The binder, an antibody Fv, covers a patch of L-dopachrome isomerase from Hexamitinae made of a charged helical stretch, the proline-containing turn after it, and neighbouring residues from both ends of the chain. Every structure and binding outcome here is computed, not measured.

Target: MPCAIIHSNVNIDQAKSDQLTSEISRVIAKCADKPEAYVMVGYQHVVSLAFGGSNQPAAFVELSSIGALDPDKNKTMSQQISQKFAELLSIDGSRVYVTFTEVKPSNWGFNGTTF

Starting design: VH: EVQLQESGPSLVKPSQTLSLTCSVTGDSVTSDFWSWIRKFPGNKLEYMGYIFEAGSTEYHPSLKSRISITRDTSKNQYYLQLNSVTTEDTATYYCASFQSSVWGAGTTVTVSS VL: DIVLTQSPATLSVTPGDSVSLSCRASQSVSESLHWYQQKSHESPRLLIKYADDLMSGIPSRFSGSGSGTDFTLSINSVETEDFGMYFCQQAKGYILTFGGGTKLEIK

A model of the two together, with the target as the first chain:
Amino acid sequence: MPCAIIHSNVNIDQAKSDQLTSEISRVIAKCADKPEAYVMVGYQHVVSLAFGGSNQPAAFVELSSIGALDPDKNKTMSQQISQKFAELLSIDGSRVYVTFTEVKPSNWGFNGTTF
Amino acid sequence: EVQLQESGPSLVKPSQTLSLTCSVTGDSVTSDFWSWIRKFPGNKLEYMGYIFEAGSTEYHPSLKSRISITRDTSKNQYYLQLNSVTTEDTATYYCASFQSSVWGAGTTVTVSS
Amino acid sequence: DIVLTQSPATLSVTPGDSVSLSCRASQSVSESLHWYQQKSHESPRLLIKYADDLMSGIPSRFSGSGSGTDFTLSINSVETEDFGMYFCQQAKGYILTFGGGTKLEIK
């Protein structure tokens, strides 16, 4: 049950957004070893996003998951997610933050109930 | 090391309920998705459904009207109930972990008069 | 449901031959396709996850490839221990499905 919301000051069209979210969804599903049907990825354009005092291209990814978060998996996801931003949006990895938050199954609603 | 073991009857009469138990050792029944899978004569495999960490379930659409997967966290077990069985439910039944692909040894259930 | 079609249904080979087994999905499953081996009177054994990730302890003569709808399991130089059933399984959808299997048998 991973969910990732991407915040970036790079304004992209629907086609590019769909490509990015689809590719990040596959990265998360594989690294977290979760069925991709339960993976959610969203892209939110942020008009201004300062990092290091600069509004140059940057991104912040809030990744929440029920389990499947450990130091090795988090490192792998950070590496592969940053690579997608470099490839698709030309955002350098030094300007990408990813946070990883564990969520208890009972705190994660789905289909009118919890996990 | 995660280990799974099925238990239950090897023979069930048509129209009765098939009830199986999976005993989980080496992990908590609340720490993963746990599934029931069956192999028919002729080697066809069917994912029957699974139970999530919090106890909700997802079932194969063809079984939804007659399947129930439940658990007992104090015994570290999860269960299959399949109602109104027919000879077409004759199969080897496996419990399996969703992600680690650890399988039990399987239990053969024959549905016959 | 995502239907997986495996071909051939039976493949008869001599030890030492190299073989390829096919799995085709009714819709894209991206890379979420796993391969299992099942020998007589044994439970299935996971060989490959996510199309091409060989599991620890599986001989390197096994390999996988493909993405989307078309996937292949390859065995270079089949050994006598490799005979049995091979299944593909998709993990993209809510309900997981298996292919019909390929029986690898001695010629």
């Amino acid at each position: 049950m991973p969910c990732a919301i991407i915040h970036s000051n790079v304004n992209i069209d629907q086609a590019k957004s769909d490509q990015l979210t689809s590719e990040i969804s596959r990265v998360i599903a594989k690294c977290a070893d979760k069925p991709e049907a339960y993976v959610m990825v969203g892209y939110q354009h942020v008009v201004s996003l300062a990092f290091g005092g600069s509004n140059q291209p940057a991104a912040f990814v809030e990744l929440s998951s029920i389990g499947a978060l450990d130091p090795d998996k988090n490192k792998t996801m950070s590496q592969q997610i940053s690579q997608k931003f470099a490839e698709l949006l030309s955002i350098d990895g030094s300007r990408v933050y990813v946070t990883f938050t564990e969520v208890k199954p009972s705190n994660w609603g789905f289909n009118g109930t919890t996990f | 090391e995660v280990q799974l073991q099925e238990s239950g009857p090897s023979l069930v009469k048509p129209s009765q309920t098939l009830s199986l138990t999976c005993s989980v050792t080496g992990d908590s029944v609340t720490s993963d998705f746990w599934s029931w899978i069956r192999k028919f004569p002729g080697n066809k495999l069917e994912y029957m459904g699974y139970i999530f960490e919090a106890g909700s379930t997802e079932y194969h659409p063809s079984l939804k009207s007659r399947i129930s997967i439940t658990r007992d966290t104090s015994k570290n077990q999860y269960y299959l109930q399949l109602n109104s069985v027919t000879t077409e439910d004759t199969a080897t039944y496996y419990c399996a972990s969703f992600q680690s692909s650890v399988w039990g040894a399987g239990t053969t259930v024959t549905v016959s008069s | 449901d995502i239907v997986l079609t495996q071909s051939p249904a039976t493949l008869s080979v001599t030890p030492g031959d190299s073989v390829s087994l096919s799995c085709r999905a009714s819709q894209s499953v991206s890379e979420s396709l796993h391969w299992y081996q099942q020998k007589s009177h044994e439970s299935p054994r996971l060989l490959i996850k996510y199309a091409d990730d060989l599991m620890s302890g599986i001989p390197s003569r096994f390999s996988g490839s493909g993405s989307g709808t078309d996937f292949t399991l390859s065995i270079n130089s089949v050994e006598t221990e490799d005979f049995g059933m091979y299944f593909c399984q998709q993990a993209k959808g809510y309900i997981l499905t298996f292919g019909g299997g390929t029986k690898l048998e001695i010629k």

Numbering runs sequentially along each chain. Antibody residues are marked heavy-chain or light-chain, and the incumbent is the best design so far.

The predicted outcome for heavy-chain p.Ala54Gly with p.Phe98Gly, against the starting design, is a gain. In CDR-H2, position 54 gives up its packing on target Pro105 and Phe115 and a backbone hydrogen bond to the latter. In CDR-H3, position 98 leaves target Pro35. Heavy-chain Glu53 and Ser56 newly reach target Ile66 and Phe115, respectively, so CDR-H2 may be settling differently. Both replacements carry forward, their contributions unresolved.

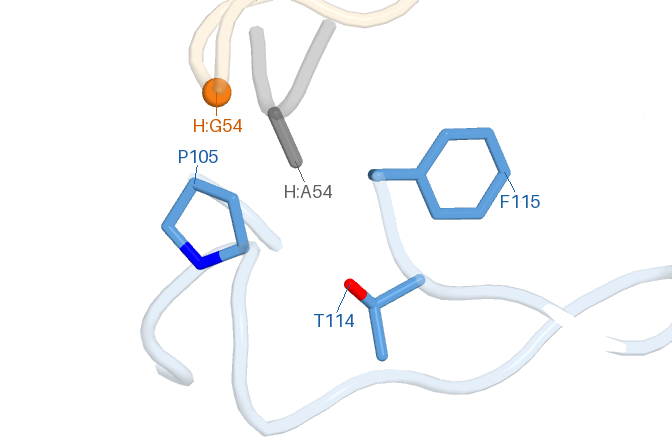
Heavy-chain p.Ala54Gly beside target Pro105, Thr114 and Phe115, with the old side chain gray, the new orange and the target blue. Throughout, dashed lines are the polar contacts of just the one model drawn; a bond that most other predictions lack is treated as absent in the text.

Should heavy-chain p.Gly54Leu and light-chain p.Tyr50Thr be made, predicted recognition deteriorates sharply. No reliable pose emerges, so contacts cannot be read. Leucine may crowd the space near target Pro105, and threonine lacks the CDR-L2 ring that lies against target Lys30. Either could be responsible.

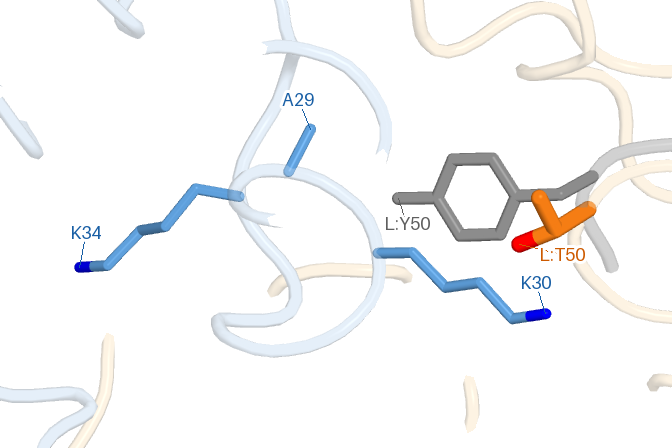
Light-chain p.Tyr50Thr with target Ala29, Lys30 and Lys34.

Light-chain p.Tyr50Glu looks like a step backward in the model. Glutamate forms a salt bridge with target Arg26 and still touches target Lys30, but the hydrogen bond to the target Ala29 backbone goes. An exposed ion pair seems poor payment for the tyrosine.

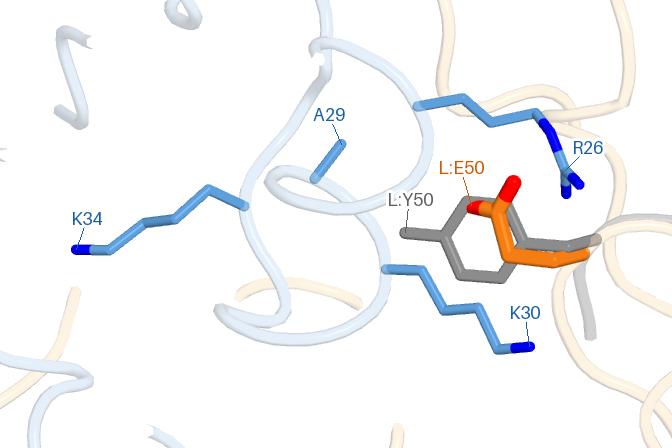
Light-chain p.Tyr50Glu with target Arg26, Ala29, Lys30 and Lys34.

For light-chain p.Ser30His, the computed result against the incumbent is a gain. The CDR-L1 serine only grazes target Arg26 and Glu36, whereas histidine hydrogen-bonds to both and packs against the arginine. A ring that can donate and accept hydrogen bonds plausibly suits these opposite charges, even though light-chain Lys92 loses its salt bridge to target Glu36. This variant becomes the incumbent.

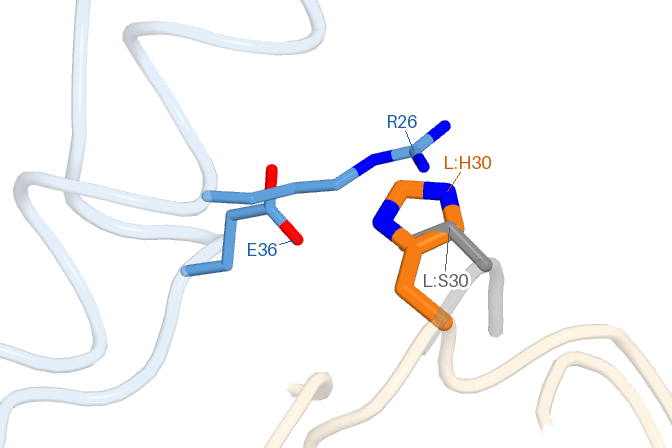
Light-chain p.Ser30His with target Arg26 and Glu36.

With heavy-chain p.Phe52Gly and p.Glu53Tyr, recognition is expected to deteriorate greatly. Glycine abandons the phenylalanine's packing against target Met1, Tyr38 and Phe115. The new tyrosine reaches target Met1 and keeps contact with Ile66, but trades the salt bridge to target Lys34 for a hydrogen bond. Lost burial and lost charge pairing are both plausible costs.

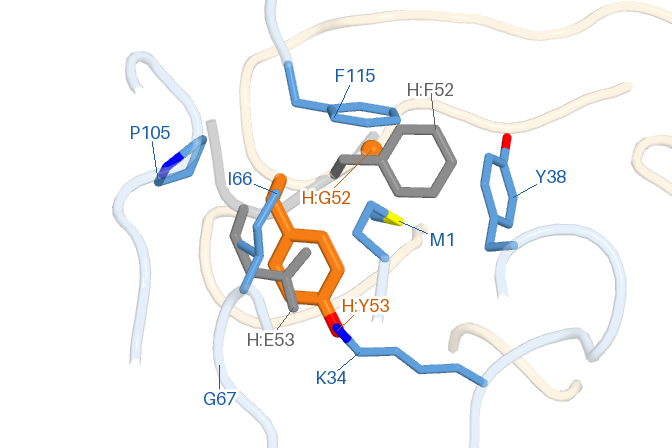
Heavy-chain p.Phe52Gly and p.Glu53Tyr with target Met1, Lys34, Tyr38, Ile66 and Phe115.

Honestly, light-chain p.Gly93Thr with p.Leu96Arg looks like a long step backward in the prediction. In CDR-L3, threonine merely brushes target Ala37, and arginine loses the leucine's packing on target Pro35. Hydrogen bonds to target Asp33, Glu36 and Tyr38 disappear elsewhere. A charge may be unwelcome beside the proline, though threonine could also distort the loop.

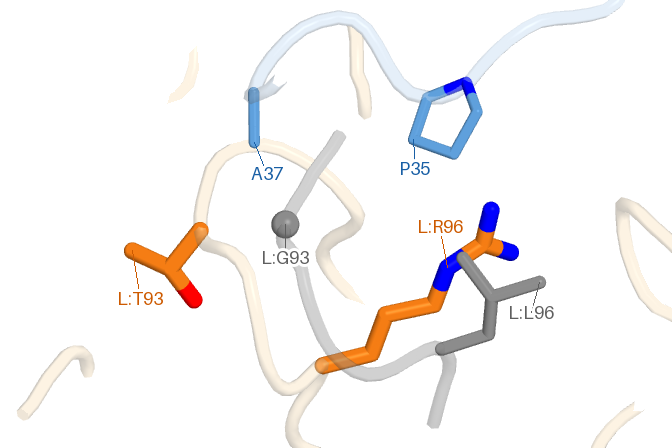
Light-chain p.Gly93Thr and p.Leu96Arg with target Pro35 and Ala37.

The modelled outcome for light-chain p.Tyr50Glu, now on the histidine-bearing incumbent, is a loss. Tyrosine here hydrogen-bonds to target Asp33 and the Ala29 backbone, while glutamate keeps only the packing on target Lys30. A carboxylate cannot stand in for the hydroxyl as a donor, which fits both results for this replacement.

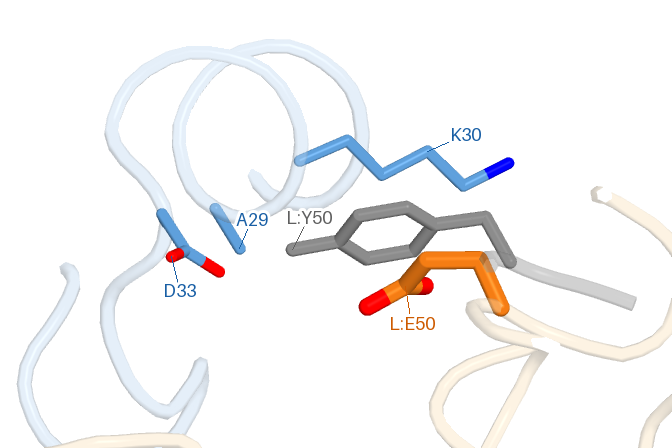
Light-chain p.Tyr50Glu with target Ala29, Lys30 and Asp33.

Should light-chain p.Tyr94Ala be made, predicted recognition continues essentially unaltered. Alanine loses contact with target Ala37 but still meets target Tyr38, suggesting that this CDR-L3 ring adds little. The incumbent keeps its tyrosine.

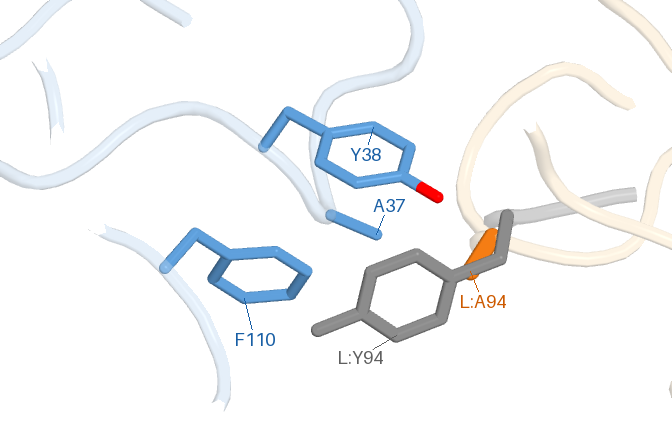
Light-chain p.Tyr94Ala with target Ala37, Tyr38 and Phe110.

Heavy-chain p.Phe33Met with p.Glu58Asn looks like a computed wash. Methionine in CDR-H1 preserves the packing on target Pro35 and adds target Met1, while asparagine in CDR-H2 retains the hydrogen bond to target Tyr38. Each seems able to do its predecessor's job, and neither is retained.

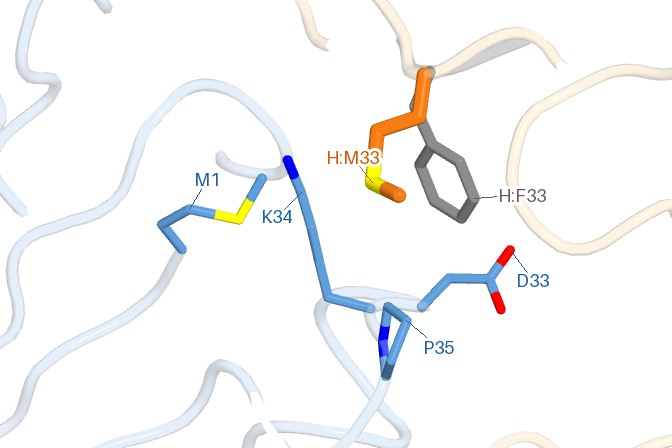
Heavy-chain p.Phe33Met with target Met1, Asp33, Lys34 and Pro35.

Measured against nothing but the incumbent's model, heavy-chain p.Tyr50Trp is a predicted loss. The CDR-H2 tyrosine skims target Pro35 and Tyr38, and tryptophan finds no lasting contact. Heavy-chain Glu58 also loses its hydrogen bond to target Tyr38, perhaps because the larger ring displaces its neighbours.

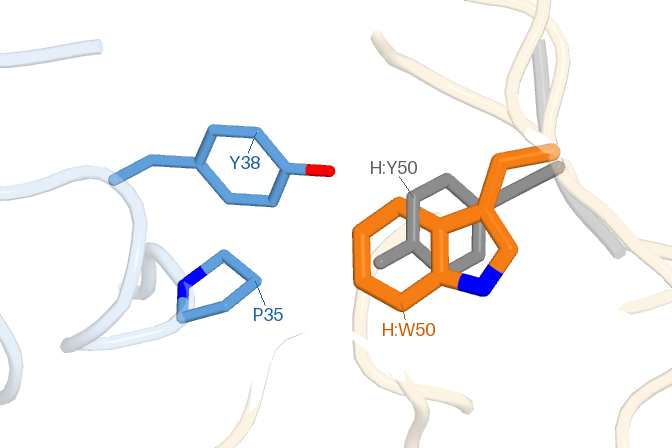
Heavy-chain p.Tyr50Trp with target Pro35 and Tyr38.

If heavy-chain p.Gly98Phe is made, recognition is expected to improve. Glycine offers the target nothing steady, while the restored ring packs against target Lys34 and Pro35, a good nonpolar partner for an aromatic face. This suggests that the earlier double-glycine variant gained through position 54, despite losing this ring. Phenylalanine carries forward.

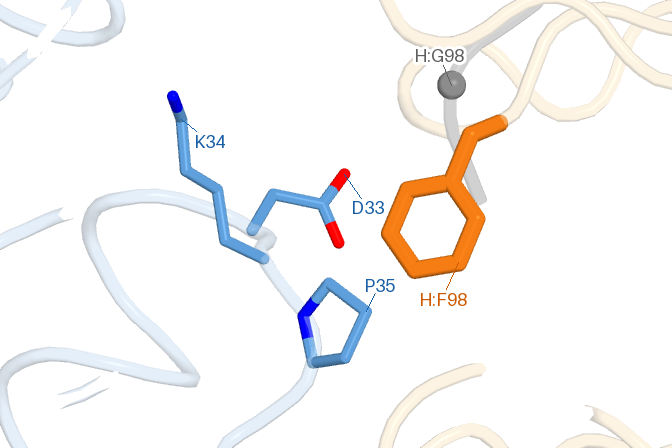
Heavy-chain p.Gly98Phe with target Asp33, Lys34 and Pro35.

Heavy-chain p.Gly54Glu with light-chain p.Gly93Ala looks like a major predicted setback. Glutamate presses against target Ile66 and Pro105, nonpolar partners for a charged group, and heavy-chain Phe52 loses target Phe115. Alanine, like the glycine before it, scarcely meets target Pro35 and Ala37.

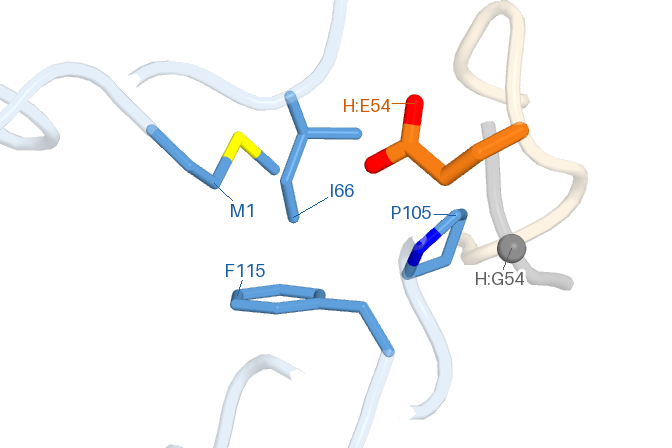
Heavy-chain p.Gly54Glu with target Met1, Ile66, Pro105 and Phe115.

The computed outcome for light-chain p.His30Asn is a loss. Asparagine keeps both the packing on target Arg26 and the hydrogen bond to target Glu36, so the contacts do not explain it. The broader histidine ring may simply cover the arginine better.

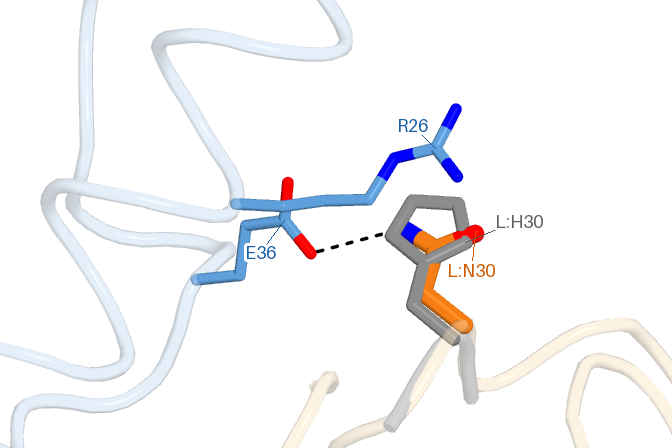
Light-chain p.His30Asn with target Arg26 and Glu36.

Should light-chain p.His30Asp and p.Tyr50Ser be made, modelled recognition deteriorates severely. Aspartate gains a salt bridge to target Arg26 but sits near the like charge of target Glu36. Serine still touches target Lys30 but loses the hydrogen bonds to target Ala29 and Asp33. Repulsion and lost reach may both contribute.

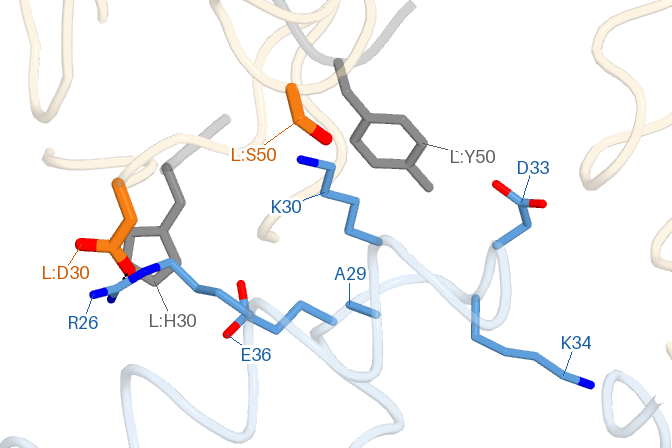
Light-chain p.His30Asp and p.Tyr50Ser with target Arg26, Ala29, Lys30, Asp33 and Glu36.

Heavy-chain p.Gly54Glu alone looks like a step backward in the prediction. It again meets target Ile66 and Pro105, while heavy-chain Phe52 loses target Phe115 and heavy-chain Phe33 loses target Met1. The side chain apparently disturbs the surrounding packing. The drop is smaller than with light-chain p.Gly93Ala included, so that alanine probably added a cost that its contacts do not reveal.

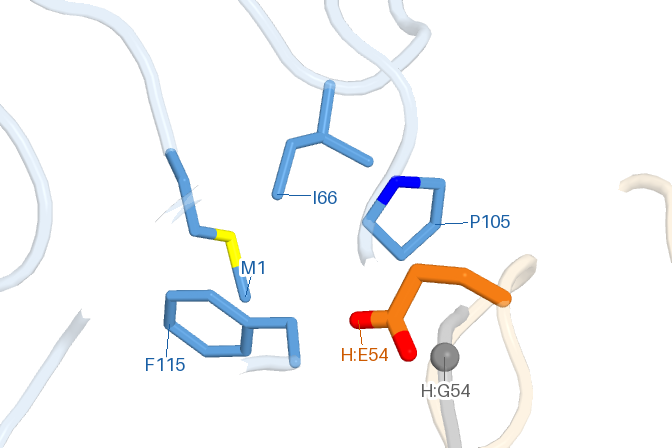
Heavy-chain p.Gly54Glu with target Met1, Ile66, Pro105 and Phe115.

For heavy-chain p.Phe33Trp with p.Ser56Lys, the predicted result is a gain. Tryptophan keeps target Met1 and Pro35 and extends to Lys34 and Tyr38. Lysine in CDR-H2 keeps target Phe115 and adds Phe110, rings that can suit its long aliphatic stem and positive tip. Broader coverage is the likely benefit, though neither replacement can be credited separately. Both enter the incumbent.

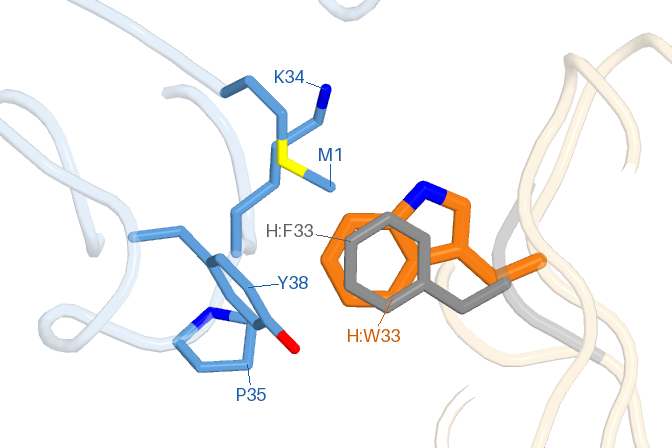
Heavy-chain p.Phe33Trp with target Met1, Lys34, Pro35 and Tyr38.

With light-chain p.Gly93Asn, recognition is expected to stay about the same. Both residues only brush target Pro35 and Ala37. Asparagine tolerates some backbone shapes typical of glycine, which might explain why it passes where the alanine and threonine variants struggle. The incumbent stands.

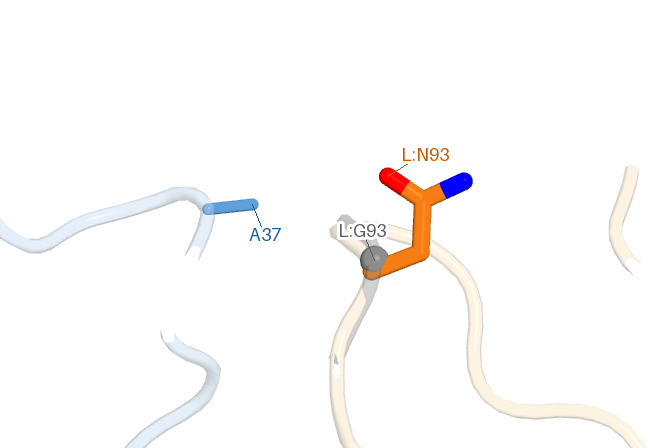
Light-chain p.Gly93Asn with target Ala37.

Honestly, heavy-chain p.Tyr50Lys looks like a wash in the model. Lysine is as marginal at target Tyr38 as tyrosine was, and perhaps flexes out of the way where tryptophan cannot. Heavy-chain Gln99 loses its contacts with target Ala32 and Asp33 without an evident penalty. The replacement is not kept.

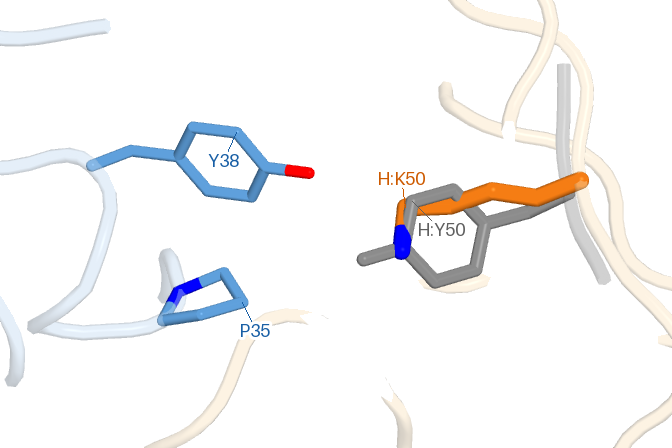
Heavy-chain p.Tyr50Lys with target Pro35 and Tyr38.

The best design overall carries heavy-chain p.Phe33Trp, p.Ala54Gly and p.Ser56Lys with light-chain p.Ser30His. It is predicted to bind far better than the start, with a confidently modelled interface.

Final design: VH: EVQLQESGPSLVKPSQTLSLTCSVTGDSVTSDWWSWIRKFPGNKLEYMGYIFEGGKTEYHPSLKSRISITRDTSKNQYYLQLNSVTTEDTATYYCASFQSSVWGAGTTVTVSS VL: DIVLTQSPATLSVTPGDSVSLSCRASQSVHESLHWYQQKSHESPRLLIKYADDLMSGIPSRFSGSGSGTDFTLSINSVETEDFGMYFCQQAKGYILTFGGGTKLEIK

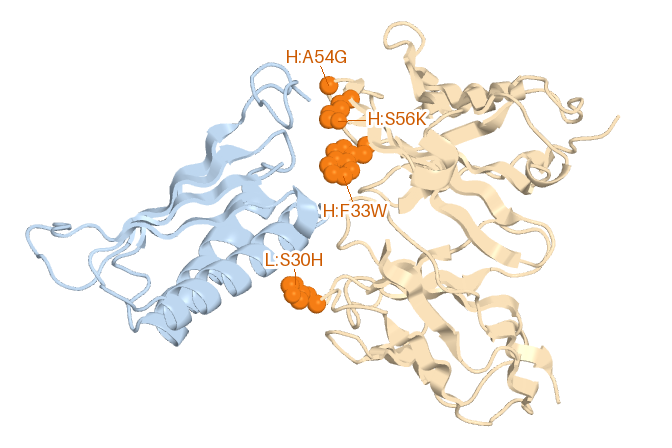
The whole final complex, with the target pale blue, the binder pale orange and side chains that differ from the start as orange spheres.

On this target, the predictions favor aromatic cover over Met1, Pro35, Tyr38 and Phe115, supplied by heavy-chain Trp33, Phe52 and Phe98, with heavy-chain Lys56 reaching toward target Phe110. They favor glycine at heavy-chain 54. Along the charged helix, they favor polar rings: light-chain His30 between target Arg26 and Glu36, and light-chain Tyr50 across target Lys30 and Asp33.

The best model also pairs heavy-chain Glu53 with target Lys34, light-chain Lys49 with target Asp33, and light-chain Asp53 with target Lys30, though none is tested alone. Light-chain 94 appears tolerant, as does heavy-chain 50 short of tryptophan. The predictions disfavor glutamate at heavy-chain 54 or light-chain 50 and, less certainly, arginine at light-chain 96 or alanine and threonine at light-chain 93. No variant that trades away a polar ring for a new salt bridge is predicted to come out ahead.